# Nanobody replacements against a Malaciobacter ABM domain

The target was an ABM domain-containing protein from Malaciobacter, possibly a single domain of it.

Target sequence: MKTTVFIFATLHPKKDSFEKVSEIIKSIIDNTRKEVGCIEFNLYEDFEKKKLYLYEQWRDELSITKHFTYDYTLKAIANLKDYQEKETDVIKMKKIK

Starting nanobody: QVQLQESGGGLVQPGGSLRLSCSASGSIYRIKIMGWYRQALGKQRELVANIMEDGTAKYIDSVKGRFTISRDNAKNMVYLQMNSLKPEDTAVYFCNARLTIREGSNRLHIYWGQGTQVTVSS

Predicted complex (target, then binder):
Amino acid sequence: MKTTVFIFATLHPKKDSFEKVSEIIKSIIDNTRKEVGCIEFNLYEDFEKKKLYLYEQWRDELSITKHFTYDYTLKAIANLKDYQEKETDVIKMKKIK
Amino acid sequence: QVQLQESGGGLVQPGGSLRLSCSASGSIYRIKIMGWYRQALGKQRELVANIMEDGTAKYIDSVKGRFTISRDNAKNMVYLQMNSLKPEDTAVYFCNARLTIREGSNRLHIYWGQGTQVTVSS
Repeated sequence: MKTTVFIFATLHPKKDSFEKVSEIIKSIIDNTRKEVGCIEFNLYEDFEKKKLYLYEQWRDELSITKHFTYDYTLKAIANLKDYQEKETDVIKMKKIK
Repeated sequence: QVQLQESGGGLVQPGGSLRLSCSASGSIYRIKIMGWYRQALGKQRELVANIMEDGTAKYIDSVKGRFTISRDNAKNMVYLQMNSLKPEDTAVYFCNARLTIREGSNRLHIYWGQGTQVTVSS
């Protein structure tokens, strides 16, 4: 049985890298939203703490796995390494109500 | 906590071969994706290859036909067989893993190894 999956991800830019991390994520948004299994893929900022968040909804687990096979996704992962103070937190969620 | 440790790097002549290994240890429940990235001096880190839990592998074009990624899920190991090495393959090679640390966990964790140097020169 396929069940829609929600992702909440937190990016942790280094002190001087907020805009760079934002640019890297923005560079993949249009392509990600065109993926058949992508229902939502939205980037948010916390203007006080200089953190970036992704809220995502995917048709199923397979859709997320496929997302991590595309060249643009893999380039973003590699590019982020130098600009984050720690790795991205990724939390998988299911909707309760 | 999880640790990734690479091994197998070294100095090799053009046309030679090396086999890289990466071992994941610590509080590991399930490794979803393992992969190899590389970073040449003065360049950004780039993907070389990754491999899914089911054995599905992906390579960048410049290494297709020369490099083979494989994994041993029981031992939490990933390997990169590098054949027909070229000077352009010179880089620090990093292991990467995306994993969960306990059954039922909703958190996906990302770990990097410390890297192993591969140098291809005559």

The target site comprised a helical face and adjoining loops, including F68, T69, D71, L74 and I77, and a strand spanning D89 to K92. Numbering was sequential along each chain, not by an antibody scheme.

Every structure and binding verdict came from prediction, not measurement. The starting nanobody, which could not be placed reliably on the target, was the first parent sequence, meaning the best design so far.

## Across the binding loops

Trial 1 introduced N50W/R107I into CDR2 and CDR3, where the original contacts were unknown. The variant ranked worse, and its placement stayed too uncertain to suggest why.

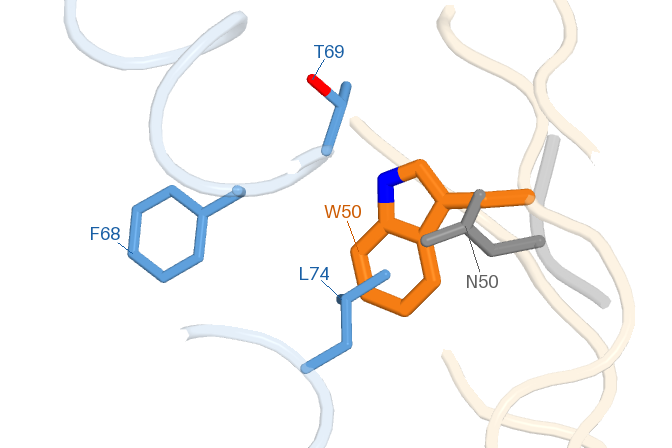
N50W near target F68, T69 and L74, with the old side chain gray, the new one orange and target residues blue. Dashes in these pictures mark polar contacts in a single prediction; the text goes by what most predictions agree on, which may be fewer bonds.

Trial 2 combined I33M/R98A in CDR1 and CDR3, again without known partners. The pair was predicted to be harmful, with no dependable contacts to explain it.

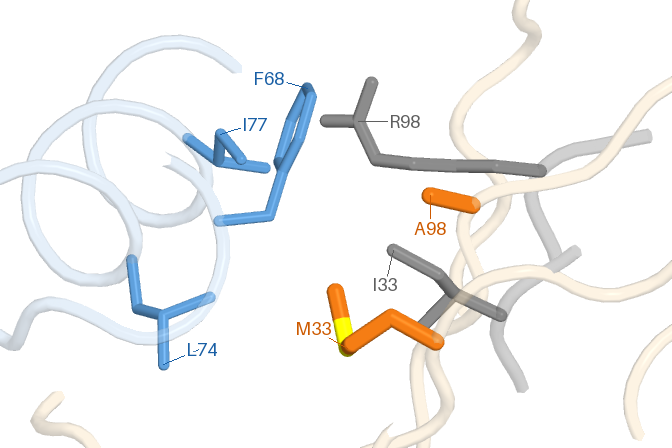
I33M/R98A near target F68, L74 and I77.

Trial 3, R98Q/R107L, removed two positive charges from CDR3. Predicted binding weakened, and the nanobody's position remained unresolved.

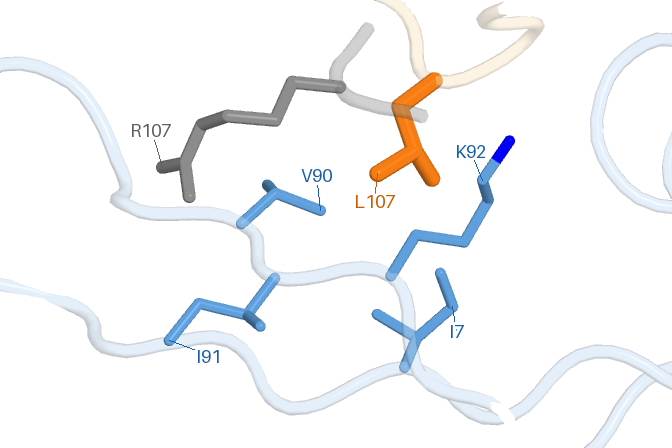
R107L near target V90, I91 and K92, with the old binder overlaid on the new pose.

Trial 4, K58R/L108N, kept a CDR2 charge and made a CDR3 leucine polar. It ranked worse and yielded no interpretable interface.

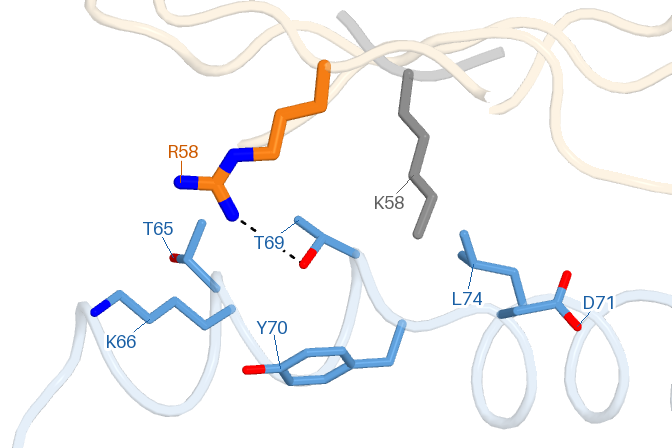
K58R near target T69, Y70 and D71.

Trial 5 placed two hydrophobic residues in CDR3 through N106W/R107I. This was predicted to diminish binding, again without a structural explanation, and the starting design remained the parent sequence.

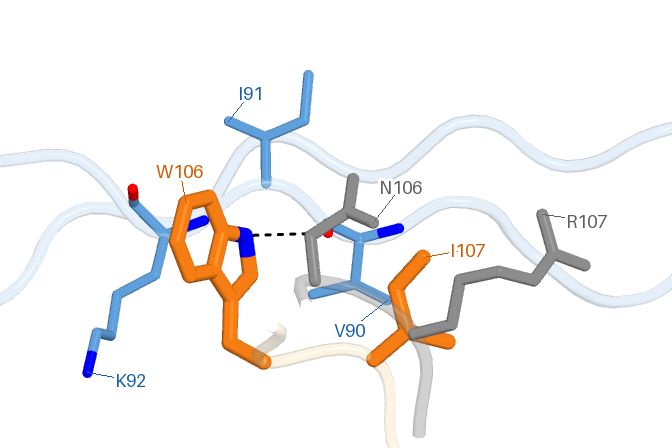
N106W/R107I near target V90, I91 and K92, with the old binder overlaid on the new pose.

Trial 6, K32Q, exchanged a CDR1 lysine for a neutral amide. It ranked better and became the parent sequence. The nanobody now adopted a defined position, although Q32 made no consistent target contact. Any benefit of removing the charge was therefore probably indirect.

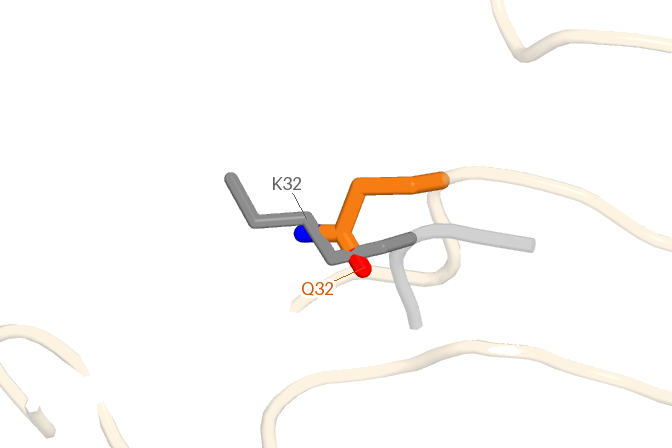
K32Q, with no target residue close enough to be drawn.

## CDR3 and the target strand

Trial 7, N106G/L108A, trimmed two CDR3 residues. N106 had packed against target K92 and hydrogen-bonded to its backbone, while L108 had shared a backbone hydrogen bond with target V90 and rested against V90 and K92. The variant ranked far worse and lost its defined placement. A more flexible backbone and reduced packing may have loosened the strand pairing.

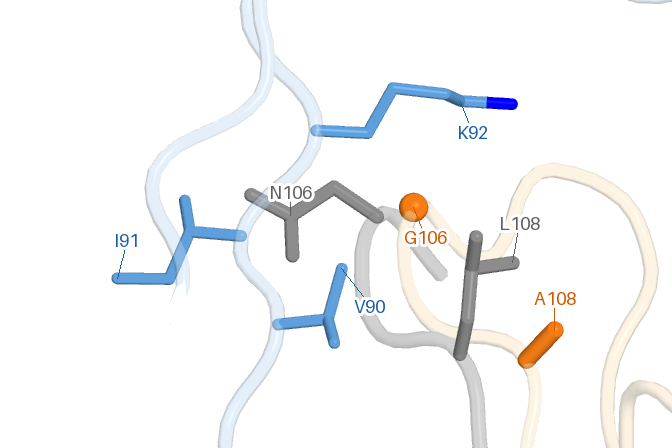
N106G/L108A near target V90, I91 and K92.

Trial 8 made the CDR3 replacements R107F/I110L. R107 had lain against target I91, and I110 had grazed target F68, I77 and E87. The modelled interface improved, and both were carried forward. F107 covered target D89 as well as I91, while L110 only brushed target I77 and E87. The flat ring plausibly suited the strand surface, though its contribution was not isolated.

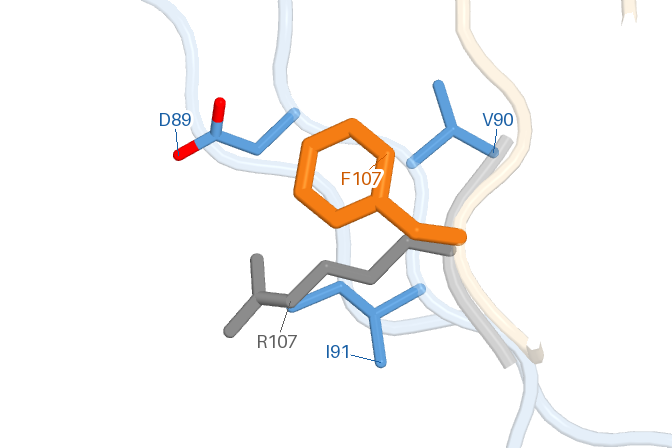
R107F near target D89, V90 and I91.

## The helical face and the neighboring strand

Trial 9 tested N50W/R98M. N50 had lightly contacted target F68, T69 and L74, and R98 had leaned on F68. The modelled interface deteriorated sharply. W50 packed against target T69 and M98 still met F68, so the contacts did not explain the loss.

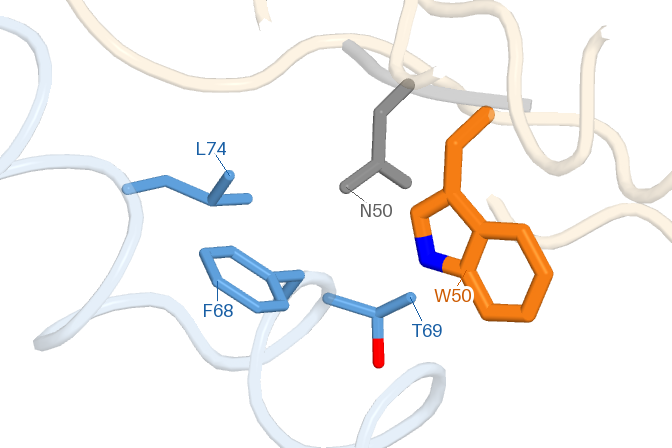
N50W near target F68, T69 and L74.

Trial 10, L108Y, put an aromatic ring in place of the leucine lying against target V90 and K92. The design was predicted to bind far more weakly. No reliable arrangement remained, suggesting that tyrosine was too bulky for this fit.

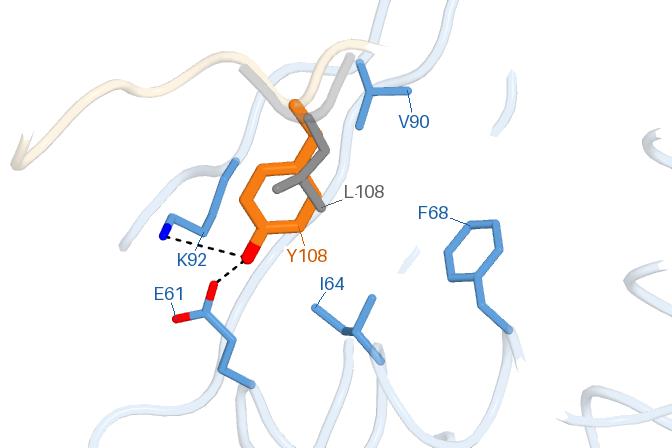
L108Y near target I64, F68, V90 and K92.

Trial 11, K58R/R98F, changed a lysine hydrogen-bonded to the target T69 backbone and the arginine against target F68. It ranked far worse. The binding geometry became uncertain, and this trial alone could not separate the two replacements.

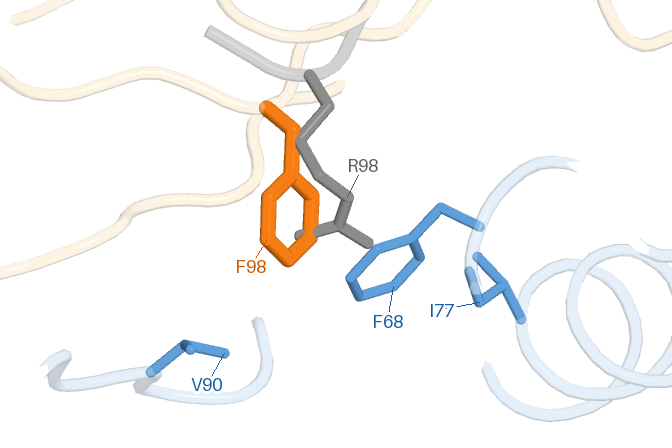
R98F near target F68, I77 and V90.

Trial 12, L108D, substituted a short acidic side chain for the leucine contacting target V90 and K92. It was predicted to be very harmful, and the nanobody no longer settled in place. Losing nonpolar packing probably outweighed any attraction to the target's lysine.

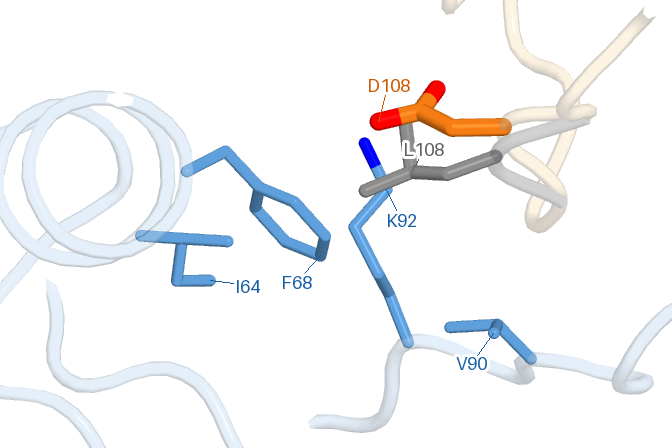
L108D near target I64, F68, V90 and K92.

Trial 13 examined R98F alone, at the contact with target F68. Predicted binding fell steeply, leaving no trustworthy pose. This replacement could thus have accounted for trial 11. A rigid ring apparently could not stand in for arginine's long, flexible, charged side chain, even beside an aromatic partner.

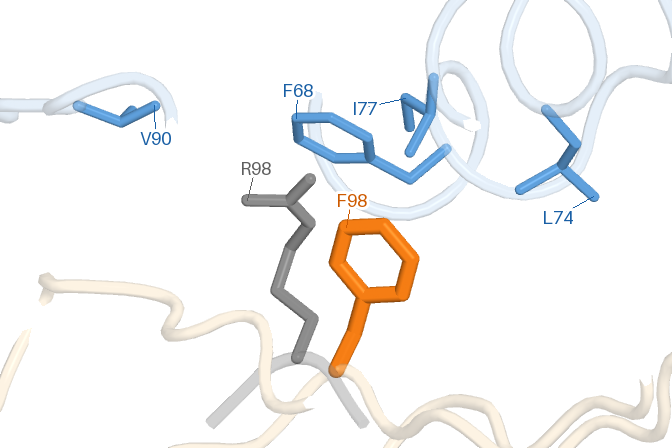
R98F near target F68, L74, I77 and V90.

Trial 14, F107Q/L110F, altered the ring against target D89 and I91 and the leucine skimming target I77 and E87. The result ranked far worse and could not be positioned with confidence. Lost strand packing or crowding at binder position 110 could have been responsible.

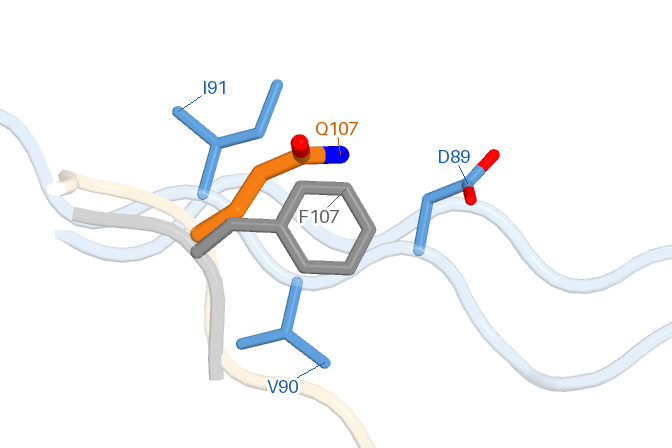
F107Q near target D89, V90 and I91.

Trial 15, K58L/R98M, put nonpolar side chains at the contacts with the target's T69 backbone and F68. The pair was predicted to diminish binding greatly, and the placement became unreliable. Leucine could not supply the lysine's hydrogen bond, although R98M, shared with trial 9, may also have contributed.

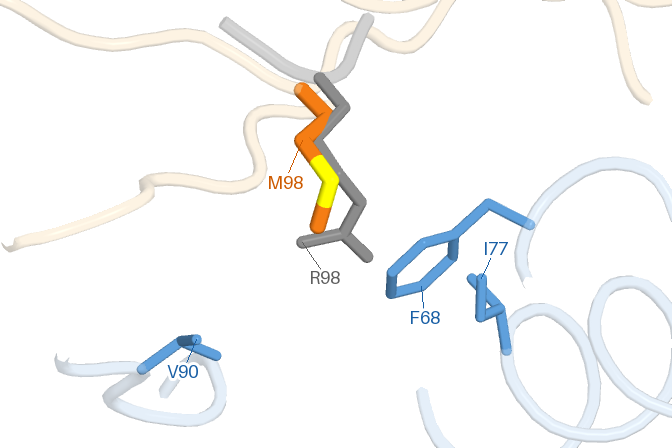
R98M near target F68, I77 and V90.

Trial 16, N96Y, enlarged a residue at the base of CDR3 that had no persistent target contact. It ranked far worse. No clear interface survived to explain this, but the ring may have disturbed the loop's shape.

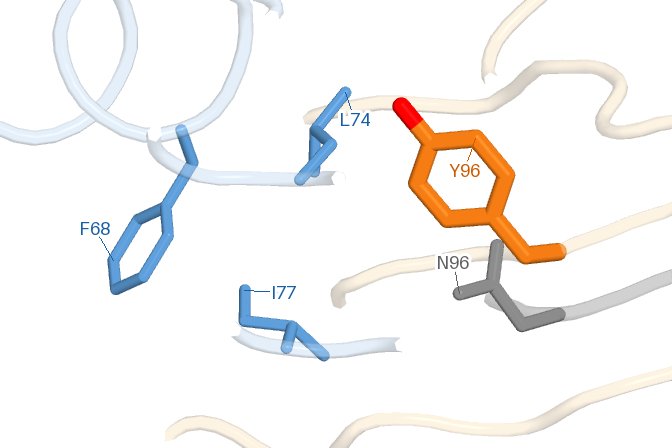
N96Y near target F68, L74 and I77.

Trial 17, L108E, placed a longer acid than aspartate at the contact with target V90 and K92. Much weaker binding was predicted, without a credible pose. The extra reach apparently did not compensate for losing leucine's hydrophobic surface, and the trial 8 design remained the parent sequence.

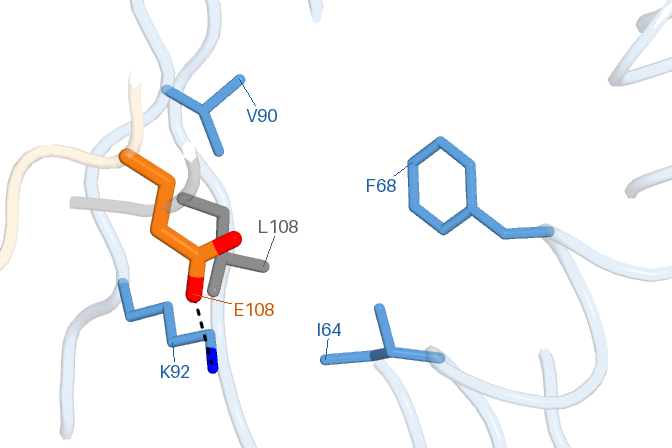
L108E near target I64, F68, V90 and K92.

Trial 18 paired N50M/K58R in CDR2. N50 had made marginal contact with target F68, T69 and L74, and K58 had bonded to the T69 backbone. The pair was predicted to boost binding and was retained. M50 packed against target T69, while R58 kept the backbone hydrogen bond and added a salt bridge to target D71. Arginine's broad charged group probably served both partners, and flexible methionine may have fitted better than tryptophan. Neither was tested alone, and K58R had appeared in two pairs that ranked worse.

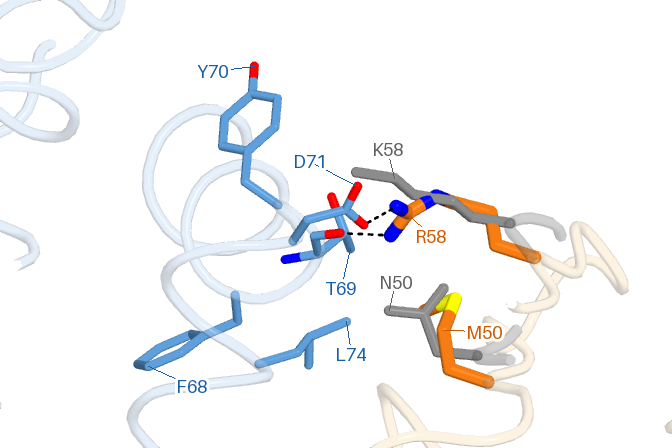
N50M/K58R near target F68, T69, D71 and L74.

Trial 19, L108Y/L110M, changed the leucine paired with the target strand at V90 and the one lightly touching target I77 and E87. The modelled interface deteriorated markedly, and the pair was dropped. Y108 met target I7 and V90 but lost the V90 backbone bond and K92 packing, while M110 rested on target F68 and I77. Binder S105 gained a backbone hydrogen bond to target K92, and binder W112 reached I77. However, binder N106 lost a bond to the K92 backbone, and F107 left target D89. Together with trial 10, this suggested that tyrosine distorted the strand pairing beyond what new contacts could offset.

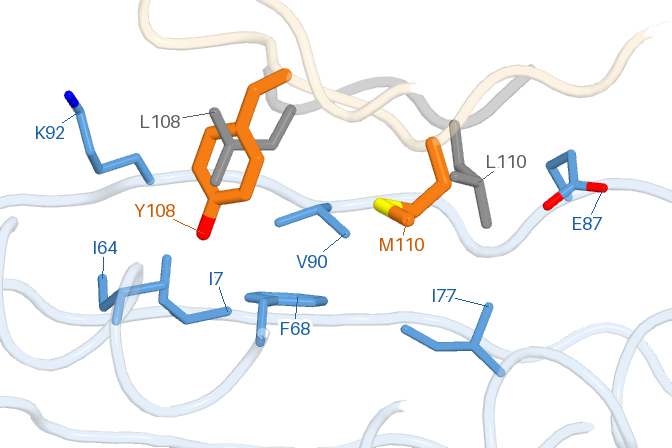
L108Y/L110M near target I7, F68, I77, V90 and K92.

## The whole interface

The best design came from trial 18 and carried K32Q/N50M/K58R/R107F/I110L. It ranked far better than the start, with moderate confidence in its predicted interface.

Final nanobody: QVQLQESGGGLVQPGGSLRLSCSASGSIYRIQIMGWYRQALGKQRELVAMIMEDGTARYIDSVKGRFTISRDNAKNMVYLQMNSLKPEDTAVYFCNARLTIREGSNFLHLYWGQGTQVTVSS

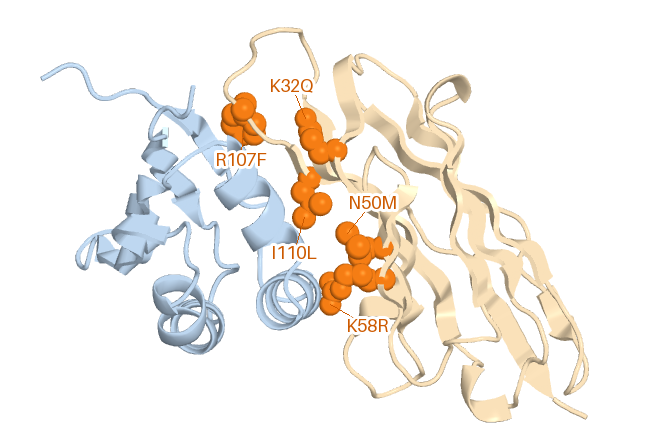
The final complex, with the target pale blue, the binder pale orange and side chains differing from the start as orange spheres.

The predictions favored a binder that engaged both strand and helices. Along the strand, binder N106 and L108 paired through their backbones with target K92 and V90, and aromatic F107 covered target D89 and I91. On the helical face, binder I33 and R98 met target F68, M50 and M52 met target T69, and R58 linked target T69 and D71. The nanobody framework also contributed: Y37 against target A78, L47 against target L74, and R45 and W112 against target K81, with W112 also hydrogen-bonding to target E87.

The preferred side chains were a medium-sized aliphatic leucine at 108, arginine at 98 and neutral glutamine at 32. Paired replacements supported phenylalanine at 107 with leucine at 110, and methionine at 50 with arginine at 58. The predictions argued against acids or tyrosine at 108, phenylalanine at 98, tyrosine at 96, and shortening 106 and 108 together.